# Antibody edits at the strand and loop surface of a glutaredoxin-like protein

The antibody Fv covered a surface of strands, loops and helices on a glutaredoxin-like protein from an unclassified Coemansia, where aromatic side chains lay among acidic and basic ones. All structures and binding effects described here came from computation, not measurement.

Target sequence: MVAKRGAQRLMLTMFTHNRCQLCVHAKEALEHVRQQIPFDIKEVDIRKPGNEAWFEEYKHDVPVIHVNDEFLLWHRVDVAETVAKLQKIQESGSGQQSSAGPGDTRE

Starting design: VH: QVQLQQSGAELVKPGASVKISCKASGVDINNYLMNWVKQRPGKGLEWIGQIRPKFDLENYNGKFKGKATLTADKSSSTAYMQLSSLSSEDSAVYFCARMRVFSRSGRKSYWGQGTSVTVSS VL: DIQMTQTTSSLSASLGDRVTISCRASQDIGIHVNWYQQKPDGTVKLLIYYSDELYSGVPSRFSGSGSGTDYSLTISNLEQEDIATYFCQQSYSYPFTFGGGTKLEIK

Folding the sequences together gives this model.
Amino acid sequence: MVAKRGAQRLMLTMFTHNRCQLCVHAKEALEHVRQQIPFDIKEVDIRKPGNEAWFEEYKHDVPVIHVNDEFLLWHRVDVAETVAKLQKIQESGSGQQSSAGPGDTRE
Amino acid sequence: QVQLQQSGAELVKPGASVKISCKASGVDINNYLMNWVKQRPGKGLEWIGQIRPKFDLENYNGKFKGKATLTADKSSSTAYMQLSSLSSEDSAVYFCARMRVFSRSGRKSYWGQGTSVTVSS
Amino acid sequence: DIQMTQTTSSLSASLGDRVTISCRASQDIGIHVNWYQQKPDGTVKLLIYYSDELYSGVPSRFSGSGSGTDYSLTISNLEQEDIATYFCQQSYSYPFTFGGGTKLEIK
Repeated sequence: MVAKRGAQRLMLTMFTHNRCQLCVHAKEALEHVRQQIPFDIKEVDIRKPGNEAWFEEYKHDVPVIHVNDEFLLWHRVDVAETVAKLQKIQESGSGQQSSAGPGDTRE
Repeated sequence: QVQLQQSGAELVKPGASVKISCKASGVDINNYLMNWVKQRPGKGLEWIGQIRPKFDLENYNGKFKGKATLTADKSSSTAYMQLSSLSSEDSAVYFCARMRVFSRSGRKSYWGQGTSVTVSS
Repeated sequence: DIQMTQTTSSLSASLGDRVTISCRASQDIGIHVNWYQQKPDGTVKLLIYYSDELYSGVPSRFSGSGSGTDYSLTISNLEQEDIATYFCQQSYSYPFTFGGGTKLEIK
């Protein structure tokens, strides 16, 4: 389904912490992605109080990037591939739905 | 109980195509990534790629781009891999697998039984 | 692509022995190494993830170690059922890659 642009907002969440060199590189790459496809982004410091569930989930894997509360990618951001993935998600018109990353947590 | 059940062995001629199925029981494949792995006799394992059925997003090993095409049928919880333009180098056992997970809650790992593909001239 | 190297392709040991299987990454991948067991019937199972964490249901005689580029799998008190081929695999970045495998045989 091709979604109307005003109806399909891309919201990225980047899970990070303070000693994450890959996170620095990912932020730089996401700035380049943003030049090609608009999105909003927030950072979640997994070590802050209140983020204990995210810390347990992602402590070994930052940076982790979600789009519309669903896992998108981790570690490294390839600009061209990420633009293509975001375009496909935006065109699909998918609503927000939580997922547990590249693995399956549901039984 | 979660199982990945793959389609049976294939004997095919060079130049043909084959489509291997991988049916997940006990889970909905929309919620995870399905990986595909090749193993030639006496060789190691090669990761072919993965598909996320919810968004129809694929990641391929560049070595298999143009050779393998990954798809999924969400309603039947079945993932597929099509191999095209078959040659003797494609003779192998092919696995579907739920592999790497992030955390304790997402660390489930299980593999299908494998599907033998034999390409004979 | 990240190459994973297991220089020992075959290893013989006696029941009750302690054996160590080595794996080396072509670049620093931190702790992002999995170990798999493939039984002679072809069945593949995860043993170790994050370099040293034991997967559920795996006997405690299996252990893993390493960080950076050098990794090992250790089997203490070798048993008949441990006859298998063991593969390391990096989960750091796409494409995921495996070591060439180490076939373990009982003398």

Residues were numbered sequentially along each chain, not by an antibody numbering scheme.

## Heavy-chain F102P

Under heavy-chain F102P, in CDR-H3, the predicted interface became stronger. Proline kept the phenylalanine's packing against target Tyr58, Asp61, Phe71 and Trp74, but not against target Pro102. The antibody shifted, and heavy-chain Arg52 exchanged its salt bridge with target Glu70 for a hydrogen bond to the target Leu72 backbone. A compact, rigid residue may have seated the loop better on this aromatic patch. The candidate became the running best.

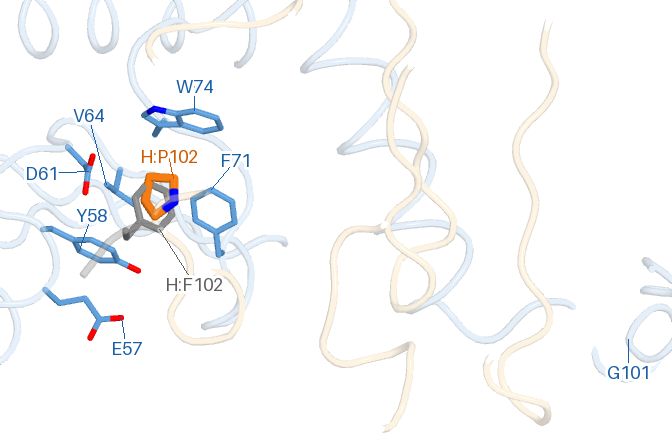
Heavy-chain F102P, with the old side chain gray, the new one orange, and target residues including Tyr58, Asp61, Phe71 and Trp74 blue. Each close-up shows one of several predicted models, with close polar atoms joined by dashes; only those that persist from model to model count as bonds in the text.

## Heavy-chain R52Y and P102F

The predicted effect of heavy-chain R52Y and P102F on binding, judged against the running best, was a reduction. In CDR-H2, tyrosine lost the arginine's hydrogen bonds to the backbone of target Phe71 and Leu72. The antibody moved, and the restored phenylalanine reached only target Phe71 and Trp74. Either edit could have been responsible, and neither was kept.

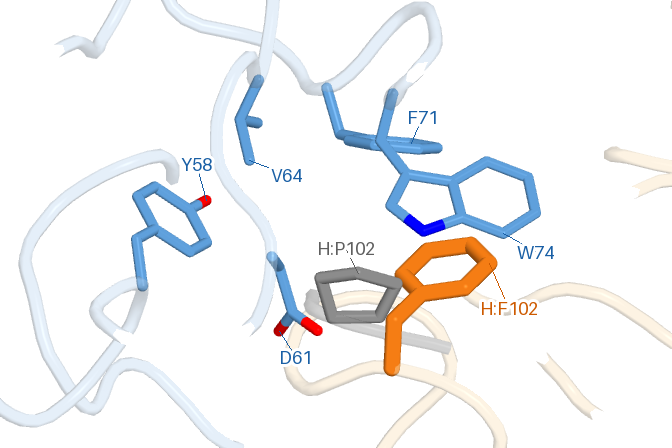
Heavy-chain P102F beside target Tyr58, Asp61, Phe71 and Trp74.

## Light-chain S91D

Modelled binding deteriorated after light-chain S91D, in CDR-L3. Serine and aspartate both only grazed target Trp74, so direct contacts did not explain the result. A charge may have been costly to accommodate near the indole ring. Serine was retained.

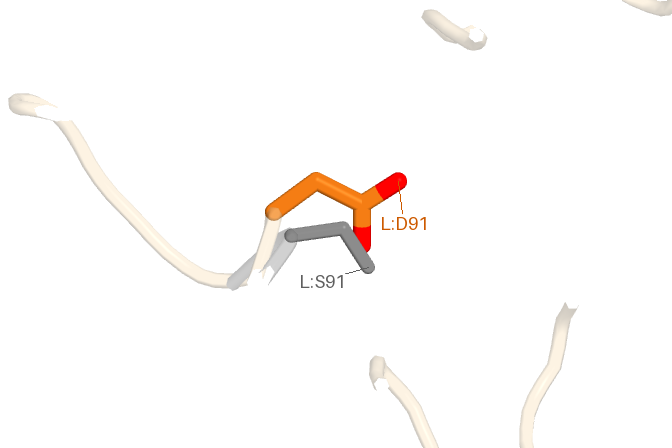
Light-chain S91D, with no target residue near enough to be drawn.

## Heavy-chain R52T and light-chain S91T

With heavy-chain R52T and light-chain S91T, the computed interface became weaker. Heavy-chain Thr52 lost the arginine's contacts with target Phe71 and Leu72, probably because it was too short to reach the strand. Light-chain Thr91, like serine, stayed at the fringe of target Trp74. The pair was discarded.

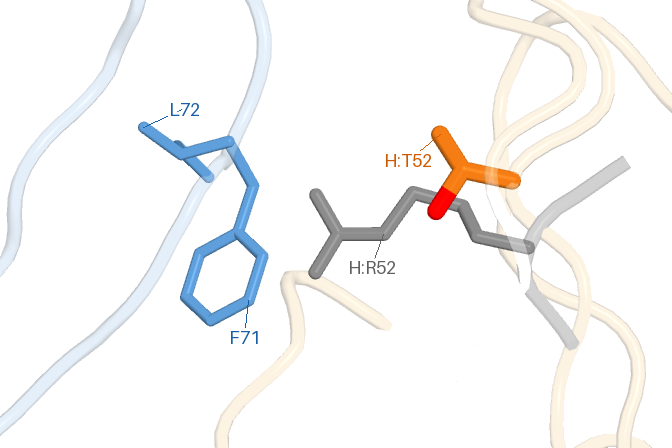
Heavy-chain R52T with target Phe71 and Leu72.

## Heavy-chain K54Y and L57I

The expected effect of heavy-chain K54Y and L57I on binding was neutral. In CDR-H2, tyrosine replaced the lysine's salt bridge to target Glu70 with packing. Isoleucine kept the leucine's contact with target Lys85 but lost Lys88 and Ile89. Gains elsewhere, including a salt bridge from heavy-chain Arg52 to target Glu70, may have compensated. The running best stood.

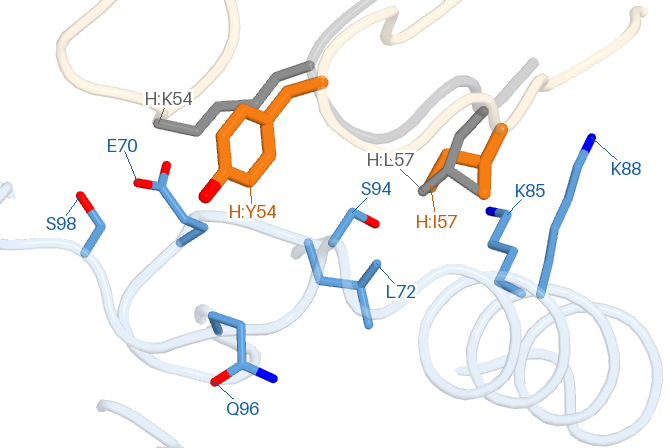
Heavy-chain K54Y and L57I near target Glu70, Lys85 and Lys88.

## Heavy-chain D28T and light-chain Y92F

Predicted binding improved after heavy-chain D28T and light-chain Y92F. In CDR-H1, threonine brushed target Arg106, whereas aspartate had made no stable contact. In CDR-L3, phenylalanine preserved the packing against target Leu22 and His75, and its backbone hydrogen-bonded to target Trp74 as well as His75. The tyrosine hydroxyl thus seemed dispensable, although the gain could not be assigned to either edit. Both were carried forward.

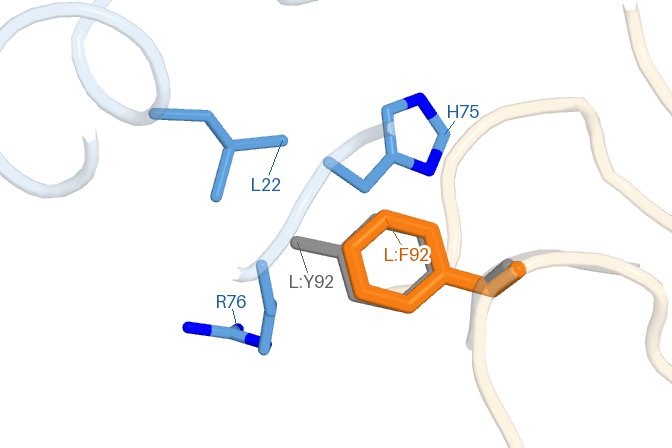
Light-chain Y92F beside target Leu22, His75 and Arg76.

## Heavy-chain S103M and light-chain H32N

Under heavy-chain S103M and light-chain H32N, the modelled interface became stronger. Methionine lay against target Phe71 as serine had, possibly offering the ring more nonpolar surface. In CDR-L1, asparagine gave up the histidine's hydrogen bond to the target His60 backbone and only skimmed target His75. Heavy-chain Arg52 regained its salt bridge with target Glu70. Both edits entered the running best, their separate contributions unresolved.

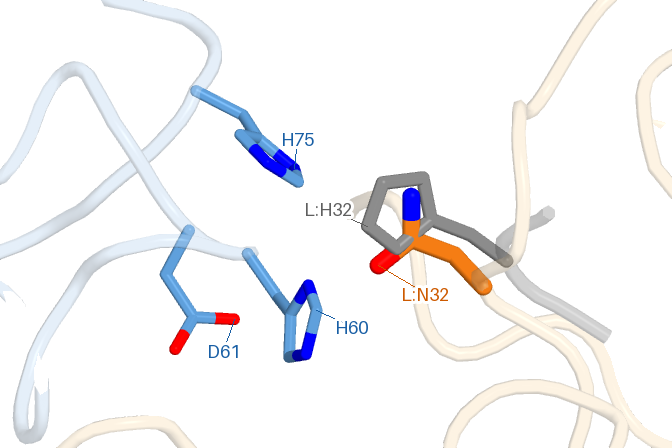
Light-chain H32N with target His60, Asp61 and His75.

## Heavy-chain M103V and light-chain F96I

Against the new running best, the computed effect of heavy-chain M103V and light-chain F96I was a large reduction in binding. The antibody repositioned, and valine met target Tyr58 instead of Phe71. In CDR-L3, isoleucine lost the phenylalanine's packing against target Trp74. Loosening the hold on both aromatic strand residues plausibly caused the drop. Neither edit was kept.

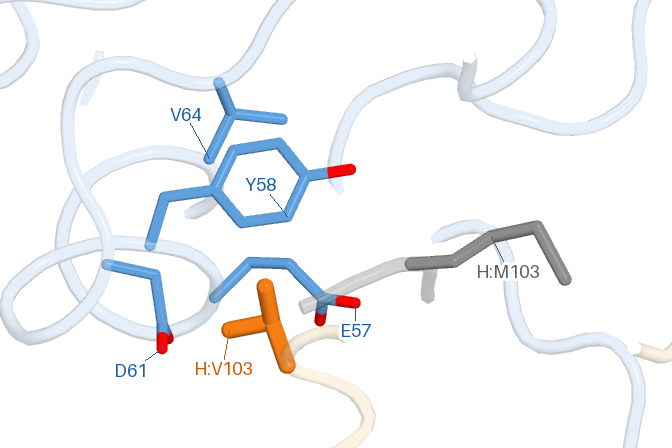
Heavy-chain M103V near target Glu57, Tyr58 and Asp61, with the old binder overlaid on the new pose.

## Heavy-chain R107Q and light-chain Y94F

After heavy-chain R107Q and light-chain Y94F, predicted binding deteriorated. In CDR-H3, glutamine still hydrogen-bonded to target Glu57 but could not form the arginine's salt bridge. Light-chain Phe94 rested against target Trp74 as tyrosine had. The lost charge pairing was a plausible but unisolated cause, and both edits were dropped.

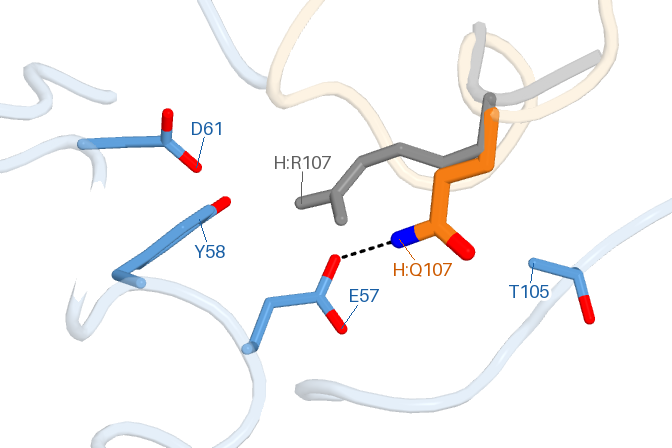
Heavy-chain R107Q beside target Glu57, Tyr58 and Asp61.

## Heavy-chain R52Y

Under heavy-chain R52Y alone, the predicted interface became neither stronger nor weaker. Tyrosine lost the salt bridge with target Glu70, but kept the hydrogen bond to the target Phe71 backbone and added packing on that residue. Reaching the strand may therefore have mattered more than charge. Arginine stayed in the running best.

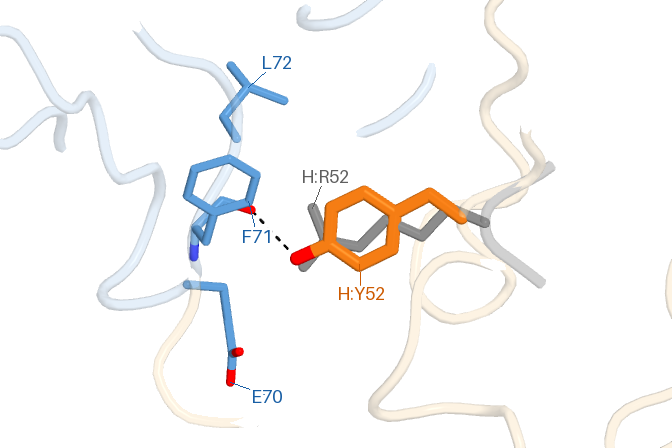
Heavy-chain R52Y with target Glu70, Phe71 and Leu72.

## Light-chain I31N and F96Y

The modelled effect of light-chain I31N and F96Y on binding was a large reduction. Asparagine lost the isoleucine's packing against target His60, and tyrosine kept only marginal contact with target Trp74. Light-chain Tyr50 also disengaged from target Asp61. Both edits added polarity where nonpolar contact may have been preferred, and neither was retained.

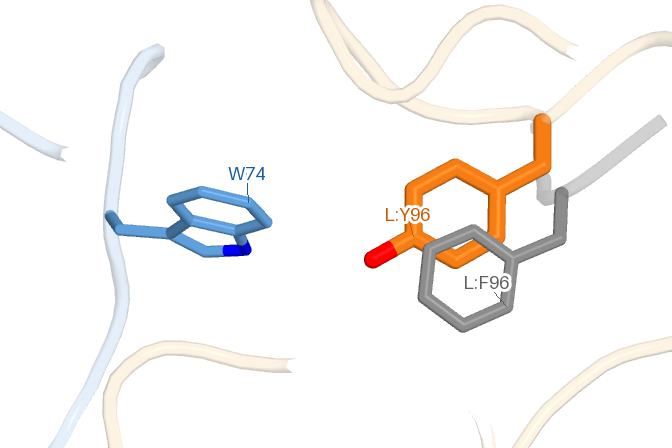
Light-chain F96Y beside target Trp74.

## Heavy-chain M103T and light-chain S51A

Computed binding deteriorated after heavy-chain M103T and light-chain S51A. Threonine still met target Phe71, and light-chain position 51, in CDR-L2, made no stable target contact with either side chain. The contacts offered no clear explanation, though threonine may have covered the ring less well than methionine. The running best was unchanged.

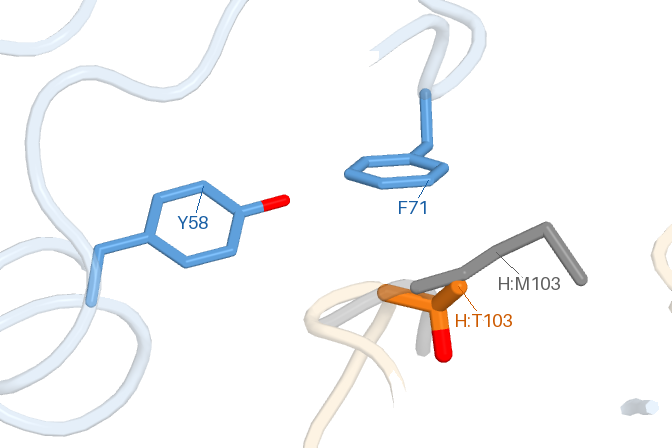
Heavy-chain M103T with target Tyr58 and Phe71.

## Heavy-chain M103T and R107Q

With heavy-chain M103T and R107Q, the predicted interface became much weaker. Threonine remained on target Phe71, but the antibody shifted and glutamine lost the arginine's bonds to target Glu57. Heavy-chain Arg104 lost its salt bridge to the same glutamate, and heavy-chain Val101 left target Trp74, suggesting a wider loosening of CDR-H3. The candidate was set aside.

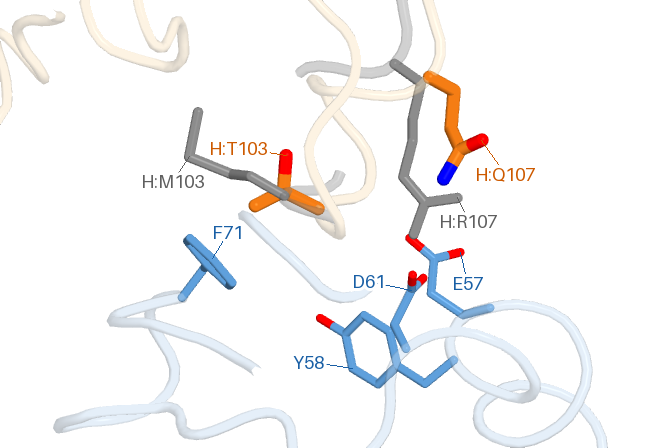
Heavy-chain M103T and R107Q near target Glu57, Tyr58, Asp61 and Phe71.

## Light-chain I31L and N32S

The expected effect of light-chain I31L and N32S on binding was a reduction. Leucine only grazed target His60, where isoleucine had packed, while serine stayed as peripheral to target His60 and His75 as asparagine. Side-chain shape may have mattered at light-chain position 31, though that edit was not tested alone. Neither was adopted.

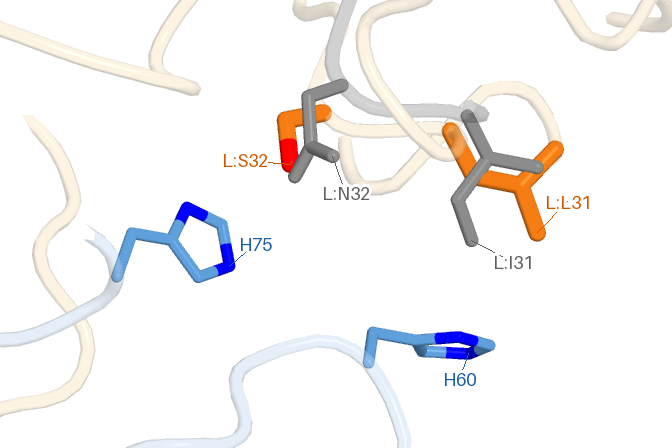
Light-chain I31L and N32S beside target His60 and His75.

## Heavy-chain P102L and light-chain S93Y

Modelled binding deteriorated after heavy-chain P102L and light-chain S93Y. Leucine kept the proline's contact with target Phe71 but lost Asp61 and Trp74, and heavy-chain Met103 left target Phe71 as the antibody moved. In CDR-L3, where serine had scarcely reached target Arg76, tyrosine packed against it and target Trp74 and bonded to the Arg76 backbone. These gains apparently did not offset the losses in CDR-H3, and the pair was dropped.

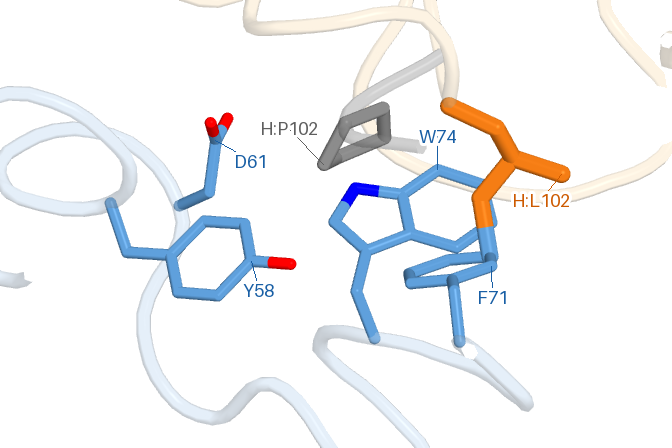
Heavy-chain P102L with target Tyr58, Asp61, Phe71 and Trp74.

## The final design

The overall best carried heavy-chain D28T, F102P and S103M with light-chain H32N and Y92F. It was predicted to bind far better than the starting design, and its interface was modelled with confidence.

Final design: VH: QVQLQQSGAELVKPGASVKISCKASGVTINNYLMNWVKQRPGKGLEWIGQIRPKFDLENYNGKFKGKATLTADKSSSTAYMQLSSLSSEDSAVYFCARMRVPMRSGRKSYWGQGTSVTVSS VL: DIQMTQTTSSLSASLGDRVTISCRASQDIGINVNWYQQKPDGTVKLLIYYSDELYSGVPSRFSGSGSGTDYSLTISNLEQEDIATYFCQQSFSYPFTFGGGTKLEIK

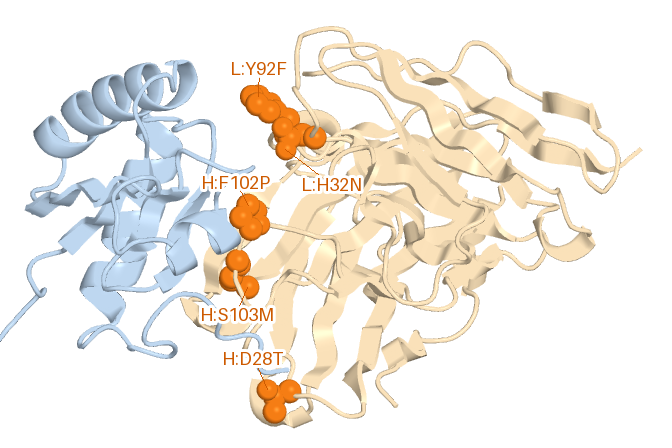
The final complex, with the target pale blue, the binder pale orange and side chains that differ from the start as orange spheres.

## What the target favored

The predictions favored nonpolar packing around target Phe71 and Trp74: compact proline at heavy-chain 102, long methionine at heavy-chain 103, and aromatic rings at light-chain 94 and 96. Beside this core, light-chain Ile31 covered target His60, and light-chain Phe92 covered target Leu22, His75 and Arg76.

Favored designs also paired charges, setting heavy-chain Arg104 and Arg107 against target Glu57 and heavy-chain Asp56 against target Lys88. Heavy-chain 52 suited a side chain long enough to hydrogen-bond to the target Phe71 backbone, whether arginine or, in the final background, tyrosine.

Although most evidence came from paired edits, the predictions argued against larger side chains at heavy-chain 102, short branched ones at heavy-chain 52 and 103, and loss of charge at heavy-chain 107. They likewise disfavored aspartate at light-chain 91 and polar or reshaped replacements for light-chain Ile31 and Phe96.